A binder at this site has to cover leucine, methionine and tyrosine side chains while accommodating the charged and polar groups scattered among them. This mostly helical surface belongs to the C-terminal knotted domain of ketol-acid reductoisomerase (KARI) from Buchnera aphidicola subsp. Acyrthosiphon pisum.

Target sequence: YNEKIPEQEYYDHGILMIAILKSGIELSFEKMIETGIKEESAYYESLHELPLIANTIARKKLYEMNKVISDTAEYGSYLFSESAYPILKEFISTLNKSDLGCALSHQSVNNIELYRINQKIQNHPIEIIGCTLRNYMKKM

Starting design, a 64-residue minibinder: MTEKERLKAEGKRAQDILDNEQVSAAEHRRLSHLQFQGLAQKMKEEGADPAMVAEIERLAEKYA

Structure prediction before any mutation:
């Protein structure tokens, strides 16, 4: 049987942070493609920069990240985050434990749903171009 | 070592550093430049779409 998991376990697994990051990466890539940016550049602008951004935030705080990026990037990121924050806050305010799933045993894992989820991830345009680029990077 | 082999070797070393180490913004820029130069050369040798190669070369120049 699937049991509802405690709210603390969601946070212990980092589920919320992973979901926000994944969605932000995918939406950023989709927007770049929509505006005519080439897939290769959109892949690197969304994923290649991520480790630097994450490390800078973790070690130098959000304020210090702004000191190492251009003034245009600093101002633009401020404007977009001010627009995004209330939308994300509304999403988060509607969450409850039953919407985020249940504790699973290995015997209750729904392999059909996991397969479908993995297929959706693999078919996202960022993963398609990423697979191509990573194959060349691996062969180097 | 040929120039083409040098580009790929330097790109591979830069990629390994970027994948495995925490680096400053200045180092990230320098290593990214080297990585993309090597990647573009490898893609040319593998017969990749010239338009794709050109975009990776543009990225290399962005980080120059």
């Amino acid at each position: 049987y699937n049991e509802k998991i405690p709210e603390q376990e969601y946070y212990d697994h980092g589920i919320l942070m992973i979901a926000i990051l994944k969605s932000g990466i995918e939406l950023s890539f989709e927007k770049m493609i929509e505006t005519g940016i080439k897939e290769e550049s959109a892949y690197y602008e969304s994923l290649h920069e991520l480790p630097l951004i994450a490390n800078t935030i973790a070690r130098k705080k959000l304020y210090e990240m702004n000191k190492v990026i251009s003034d245009t990037a600093e101002y633009g990121s401020y404007l977009f985050s001010e627009s995004a924050y209330p939308i994300l806050k509304e999403f988060i305010s509607t969450l409850n434990k039953s919407d985020l799933g249940c504790a699973l045993s290995h015997q209750s894992v729904n392999n059909i749903e996991l397969y479908r989820i993995n297929q959706k991830i693999q078919n996202h345009p960022i993963e398609i171009i990423g697979c191509t680029l990573r194959n060349y990077m691996k062969k180097m | 070592m040929t120039e083409k082999e040098r580009l790929k070797a330097e790109g591979k070393r830069a990629q390994d550093i970027l994948d495995n180490e925490q680096v400053s913004a200045a180092e990230h820029r320098r290593l990214s430049h080297l990585q993309f130069q090597g990647l573009a050369q490898k893609m040319k040798e593998e017969g990749a779409d010239p338009a794709m190669v050109a975009e990776i070369e543009r990225l290399a120049e962005k980080y120059a």

All structures and effects on binding described here are computed, not measured.

Swap in His28Tyr, on the binder's second helix, and predicted binding ends up about like that of the starting design. The tyrosine keeps the histidine's contact with target Leu52 and adds target Glu49. Nearby, target His48 trades a hydrogen bond with binder Ser32 for one with binder Gln35 and loses touch with binder Phe36. Gains and losses may cancel, and His28 stays.

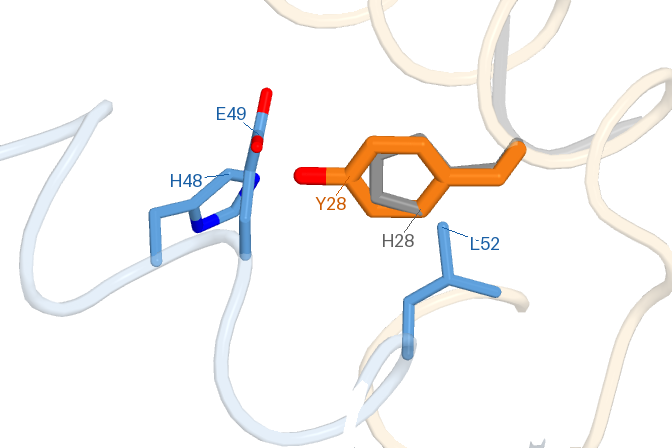
His28Tyr beside target His48, Glu49 and Leu52, with the old side chain in gray, the new one in orange and target residues in blue. Dashes in these pictures mark polar contacts in a single prediction; the text follows the consensus of the predictions, so the two can differ.

Flagging Ala25Phe, earlier in the second helix: predicted binding is probably indistinguishable from the starting design's. Alanine only grazes target Leu52, whereas phenylalanine lies against target Leu52, Thr56, Val68 and Ile69. A ring suits this largely nonpolar patch, so the contacts do not explain the lack of benefit. The substitution is set aside.

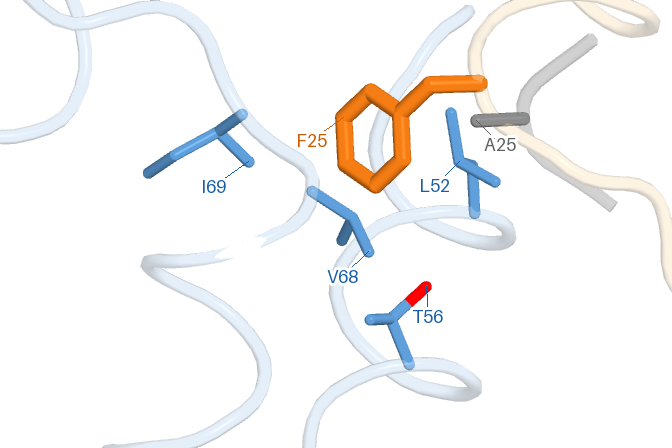
Ala25Phe with target Leu52, Thr56, Val68 and Ile69.

The predicted affinity of the Met43Phe variant, set against the starting design, comes out behind. Methionine at this second-helix position rests against target Tyr136, while the phenylalanine cannot be placed reliably. A rigid ring may fit poorly where a flexible chain can adapt. Met43 stays.

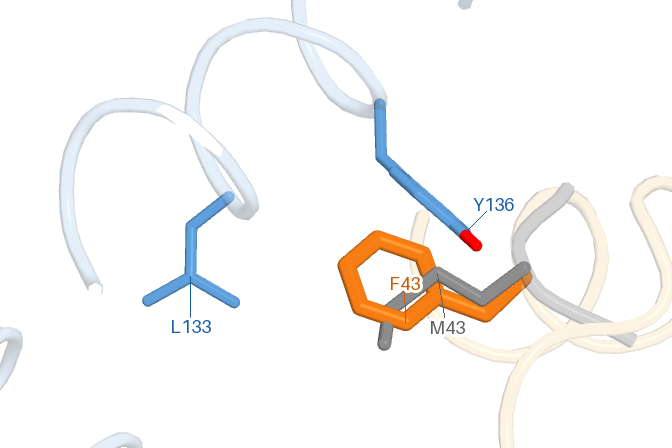
Met43Phe with target Leu133 and Tyr136.

For Met43Leu versus the starting design, the computed outcome is flat for binding. Leucine preserves the contact with target Tyr136, which suggests that this spot accepts an aliphatic chain more readily than a ring. With no gain, the substitution is not kept.

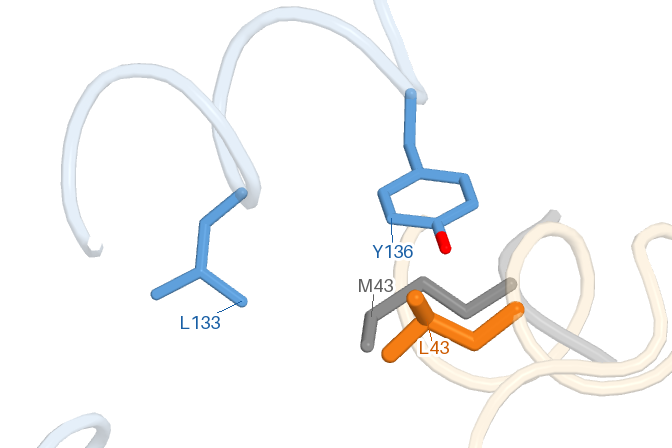
Met43Leu with target Leu133 and Tyr136.

Swap in Lys62Arg, on the third helix, and the design is expected to bind much as before. Both side chains form a salt bridge with target Glu45, so either positive group seems to serve. Lys62 stays.

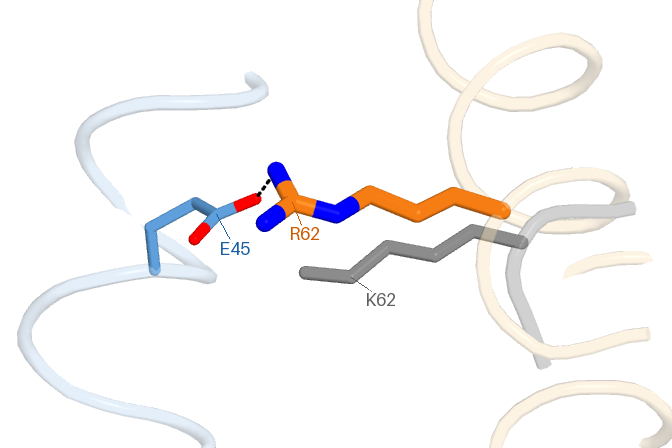
Lys62Arg with target Glu45.

Flagging Leu59Tyr, also on the third helix: modelled binding is probably tighter than the starting design's. Leucine touches target Ser41 and Tyr44. Tyrosine keeps both and extends to target Glu45, with which it forms a hydrogen bond. A ring tipped with a hydroxyl plausibly suits this boundary between aromatic and acidic surface, even though binder Ser32 and Phe36 let go of target His48. This becomes the best design so far.

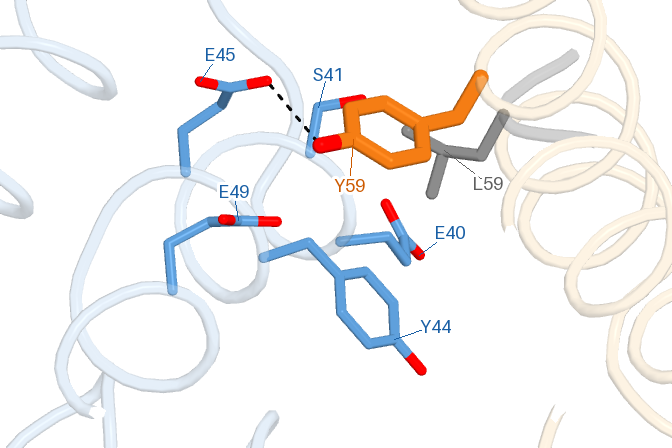
Leu59Tyr with target Ser41, Tyr44 and Glu45.

The computed affinity of the Lys42Val variant, set against the best design so far, comes out ahead. On the second helix, old and new side chains alike touch target Lys139 and Met140. Valine may help by removing a positive charge beside the target lysine while still offering nonpolar surface. Binder Ser32 and Phe36 also regain target His48. Val42 is carried forward with Tyr59.

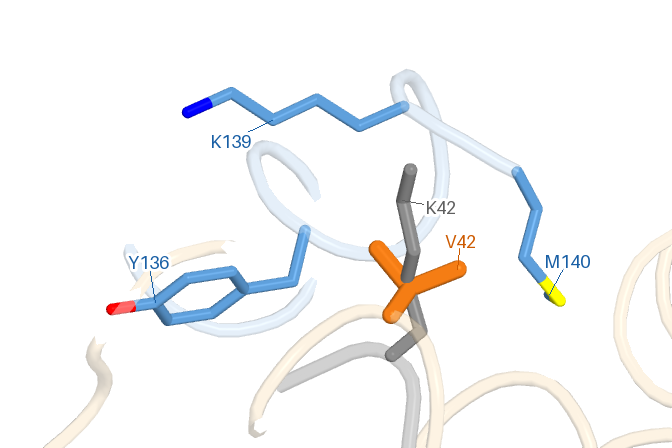
Lys42Val with target Tyr136, Lys139 and Met140.

For Met52Ile versus the best design so far, the computed outcome is negative for binding. From the third helix, methionine spans target Glu40 and Thr132, but isoleucine reaches only Glu40. Binder Tyr59 also loses its hydrogen bond to target Glu45. The shorter, branched chain may seat this helix less well, and Met52 stays.

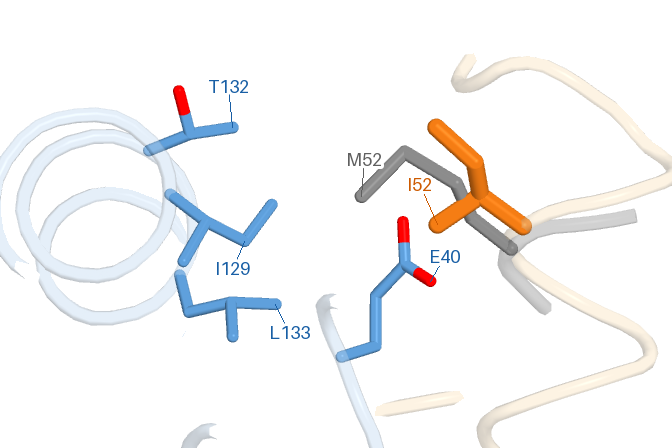
Met52Ile with target Glu40, Ile129, Thr132 and Leu133.

Swap in Lys12Arg, Ala25Phe and Gln35Tyr together and the design ends up a slightly stronger predicted binder. On the first helix, Arg12 touches target Met140 as lysine did. On the second, Phe25 extends from target Leu52 to Thr56, Val68 and Ile69, and Tyr35 settles against target His48 and Met140, which glutamine only brushed. Broader coverage may account for the small gain, but no single substitution can be credited. All three are carried forward.

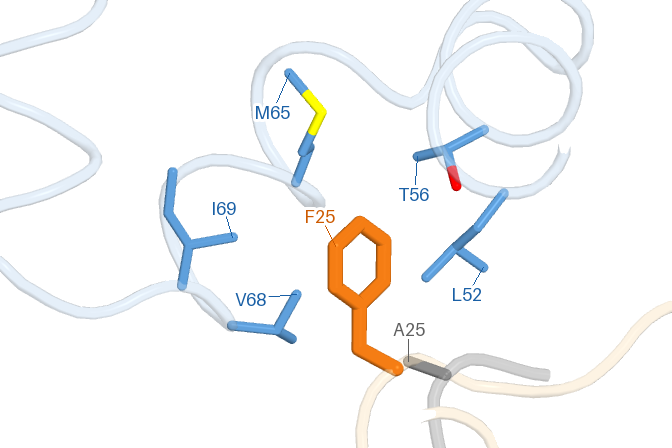
Ala25Phe with target Leu52, Thr56, Met65, Val68 and Ile69.

Flagging the reversion Tyr59Leu: predicted binding is probably looser than in the best design so far. Leucine still touches target Ser41 and Tyr44 but gives up both the contact and the hydrogen bond with target Glu45. Although other contacts shift too, this supports the inference that reaching that glutamate matters. Tyr59 stays.

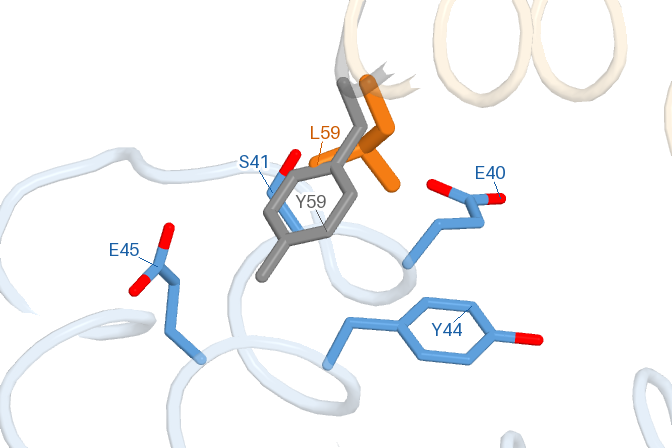
Tyr59Leu with target Glu40, Ser41, Tyr44 and Glu45.

The modelled affinity of the Tyr35Leu variant comes out even with the best design so far. Leucine exchanges the ring's contacts with target His48 and Met140 for one with target Met137. One kind of nonpolar contact seems able to stand in for another here. Tyr35 is retained.

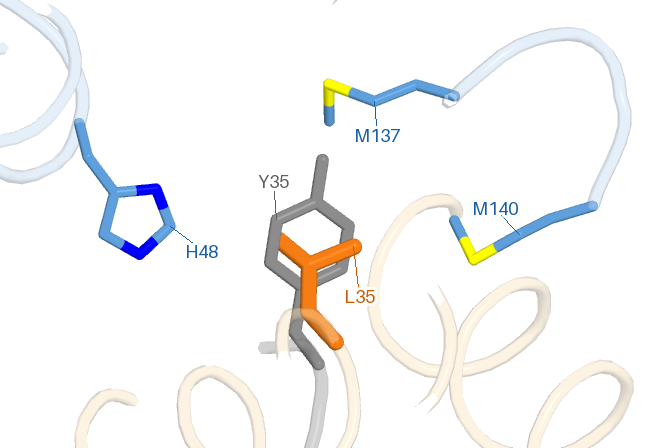
Tyr35Leu with target His48, Met137 and Met140.

For Phe25Val, Arg58Tyr and Tyr59Arg together versus the best design so far, the computed outcome is flat for binding. Val25 makes no lasting contact with the target, and Tyr58, on the third helix, only skims target Ser41, where arginine made a hydrogen bond. The binder's new Arg59, however, keeps contact with target Ser41, Tyr44 and Glu45, forming a hydrogen bond to the serine and a salt bridge to the glutamate. It may offset the losses, or they may matter little. None of the three is kept.

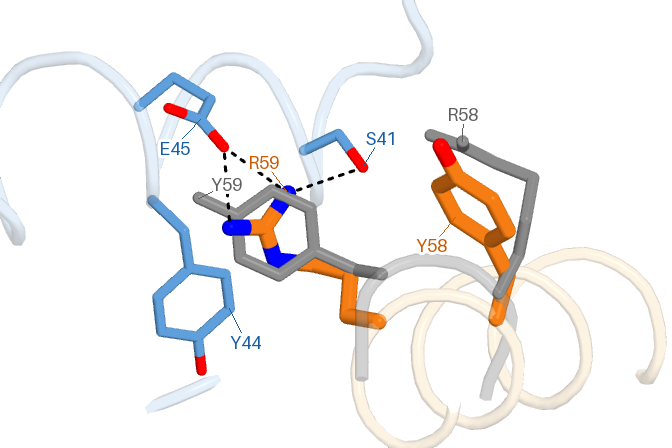
Tyr59Arg and Arg58Tyr with target Ser41, Tyr44 and Glu45.

Swap in Glu55His, on the third helix, and the design ends up a far weaker predicted binder. Glutamate lies against target Lys38 and Glu40 and forms a hydrogen bond with target Ser41, whereas histidine keeps only Lys38. Farther away, binder Gln22 loses its hold on target Asn55. The ring probably cannot reproduce the carboxylate's geometry, and losing a negative charge near a lysine may add to the cost. Glu55 stays.

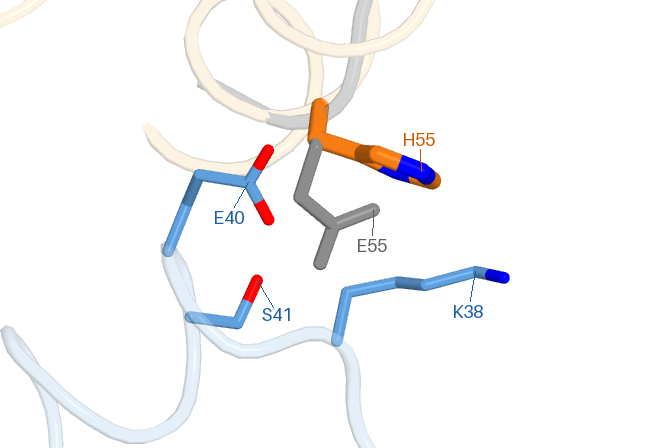
Glu55His with target Lys38, Glu40 and Ser41.

Flagging Phe25Tyr, His28Phe and Tyr35Leu together: modelled binding is probably indistinguishable from that of the best design so far. Tyr25 keeps target Val68 and picks up Lys67 but leaves Leu52, Thr56 and Ile69. Phe28 adds target His48 to Glu49 and Leu52, and Leu35 again moves to target Met137. The second helix appears to redistribute its contacts without net benefit, so the set is dropped.

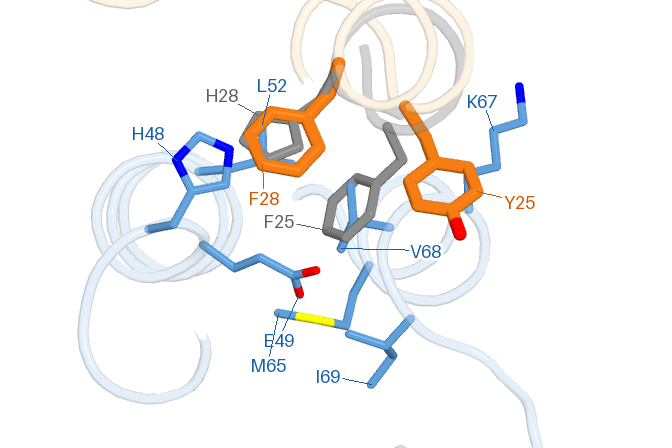
Phe25Tyr and His28Phe with target His48, Glu49, Leu52, Lys67, Val68 and Ile69.

The predicted affinity of the Leu39Met variant, set against the best design so far, comes out slightly ahead. Leucine on the second helix already meets target Tyr136, Met137 and Met140, and methionine adds target Leu133. Its longer, flexible chain plausibly fills this hydrophobic patch more fully. Binder Tyr35 also gains a hydrogen bond to target Tyr44, while binder Met52 loses target Thr132, so that last contact seems dispensable. Met39 is carried forward.

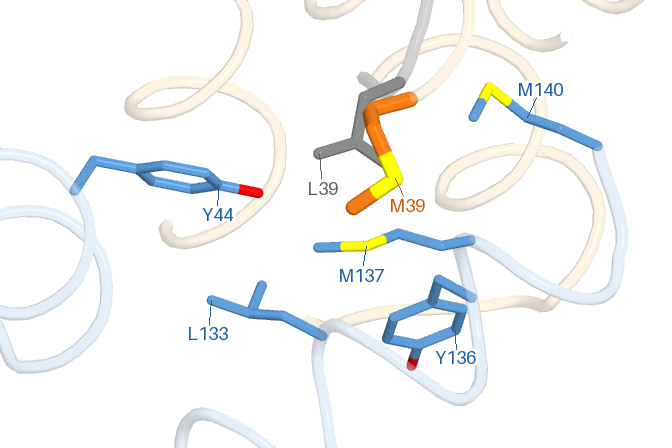
Leu39Met with target Tyr44, Leu133, Tyr136, Met137 and Met140.

For Gln22Thr versus the best design so far, the computed outcome is flat for binding. In the loop between the binder's first two helices, threonine stays against target Asn55 but lacks glutamine's hydrogen bond to it. That bond may be worth little, perhaps because water can replace it. Gln22 stays.

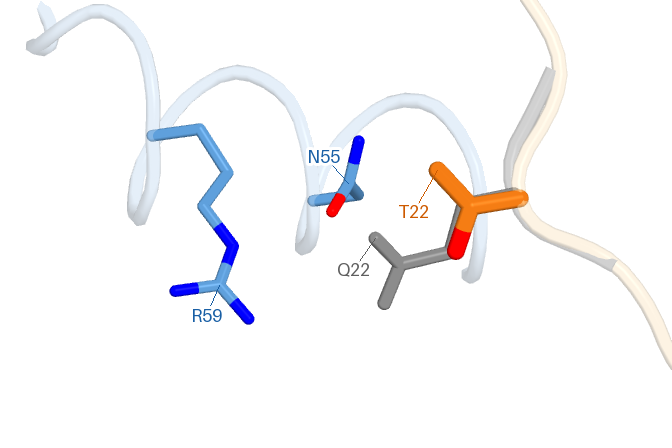
Gln22Thr with target Asn55 and Arg59.

The best design overall carries Lys12Arg, Ala25Phe, Gln35Tyr, Leu39Met, Lys42Val and Leu59Tyr. It is predicted to bind far better than the starting design, with moderate confidence in the modelled interface.

Final sequence: MTEKERLKAEGRRAQDILDNEQVSFAEHRRLSHLYFQGMAQVMKEEGADPAMVAEIERYAEKYA

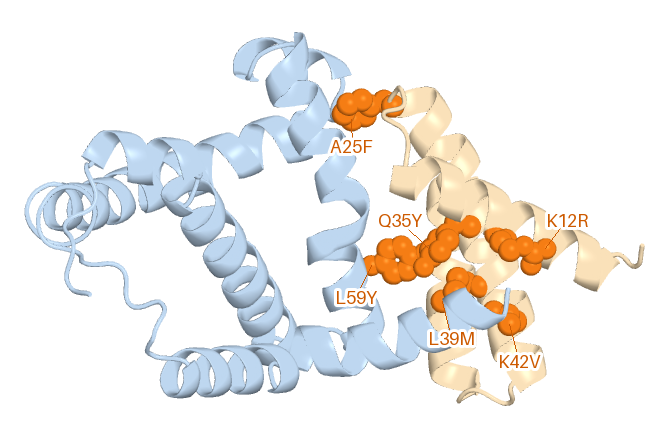
The whole final complex, with the target in pale blue, the binder in pale orange and side chains that differ from the start as orange spheres.

The predictions favor a binder whose third helix meets target Ser41, Tyr44 and Glu45 with both packing and hydrogen bonds. That means glutamate at binder position 55 and, at 59, a side chain that covers target Tyr44 and bonds to Glu45. Tyrosine is the best-supported choice there, while arginine is tolerated in the one combination tried. Binder position 52 favors methionine over isoleucine, and 62 takes lysine or arginine.

On the second helix, the predictions favor nonpolar, nonaromatic side chains against the target stretch from Leu133 to Met140: methionine at binder position 39 by a slight margin, valine at 42, and methionine or leucine at 43. Binder positions 22, 25, 28 and 35 appear more permissive, and extra contacts there do not reliably improve predicted binding. The choices to avoid in the binder are histidine at 55 above all, then phenylalanine at 43, isoleucine at 52, leucine at 59 and lysine at 42.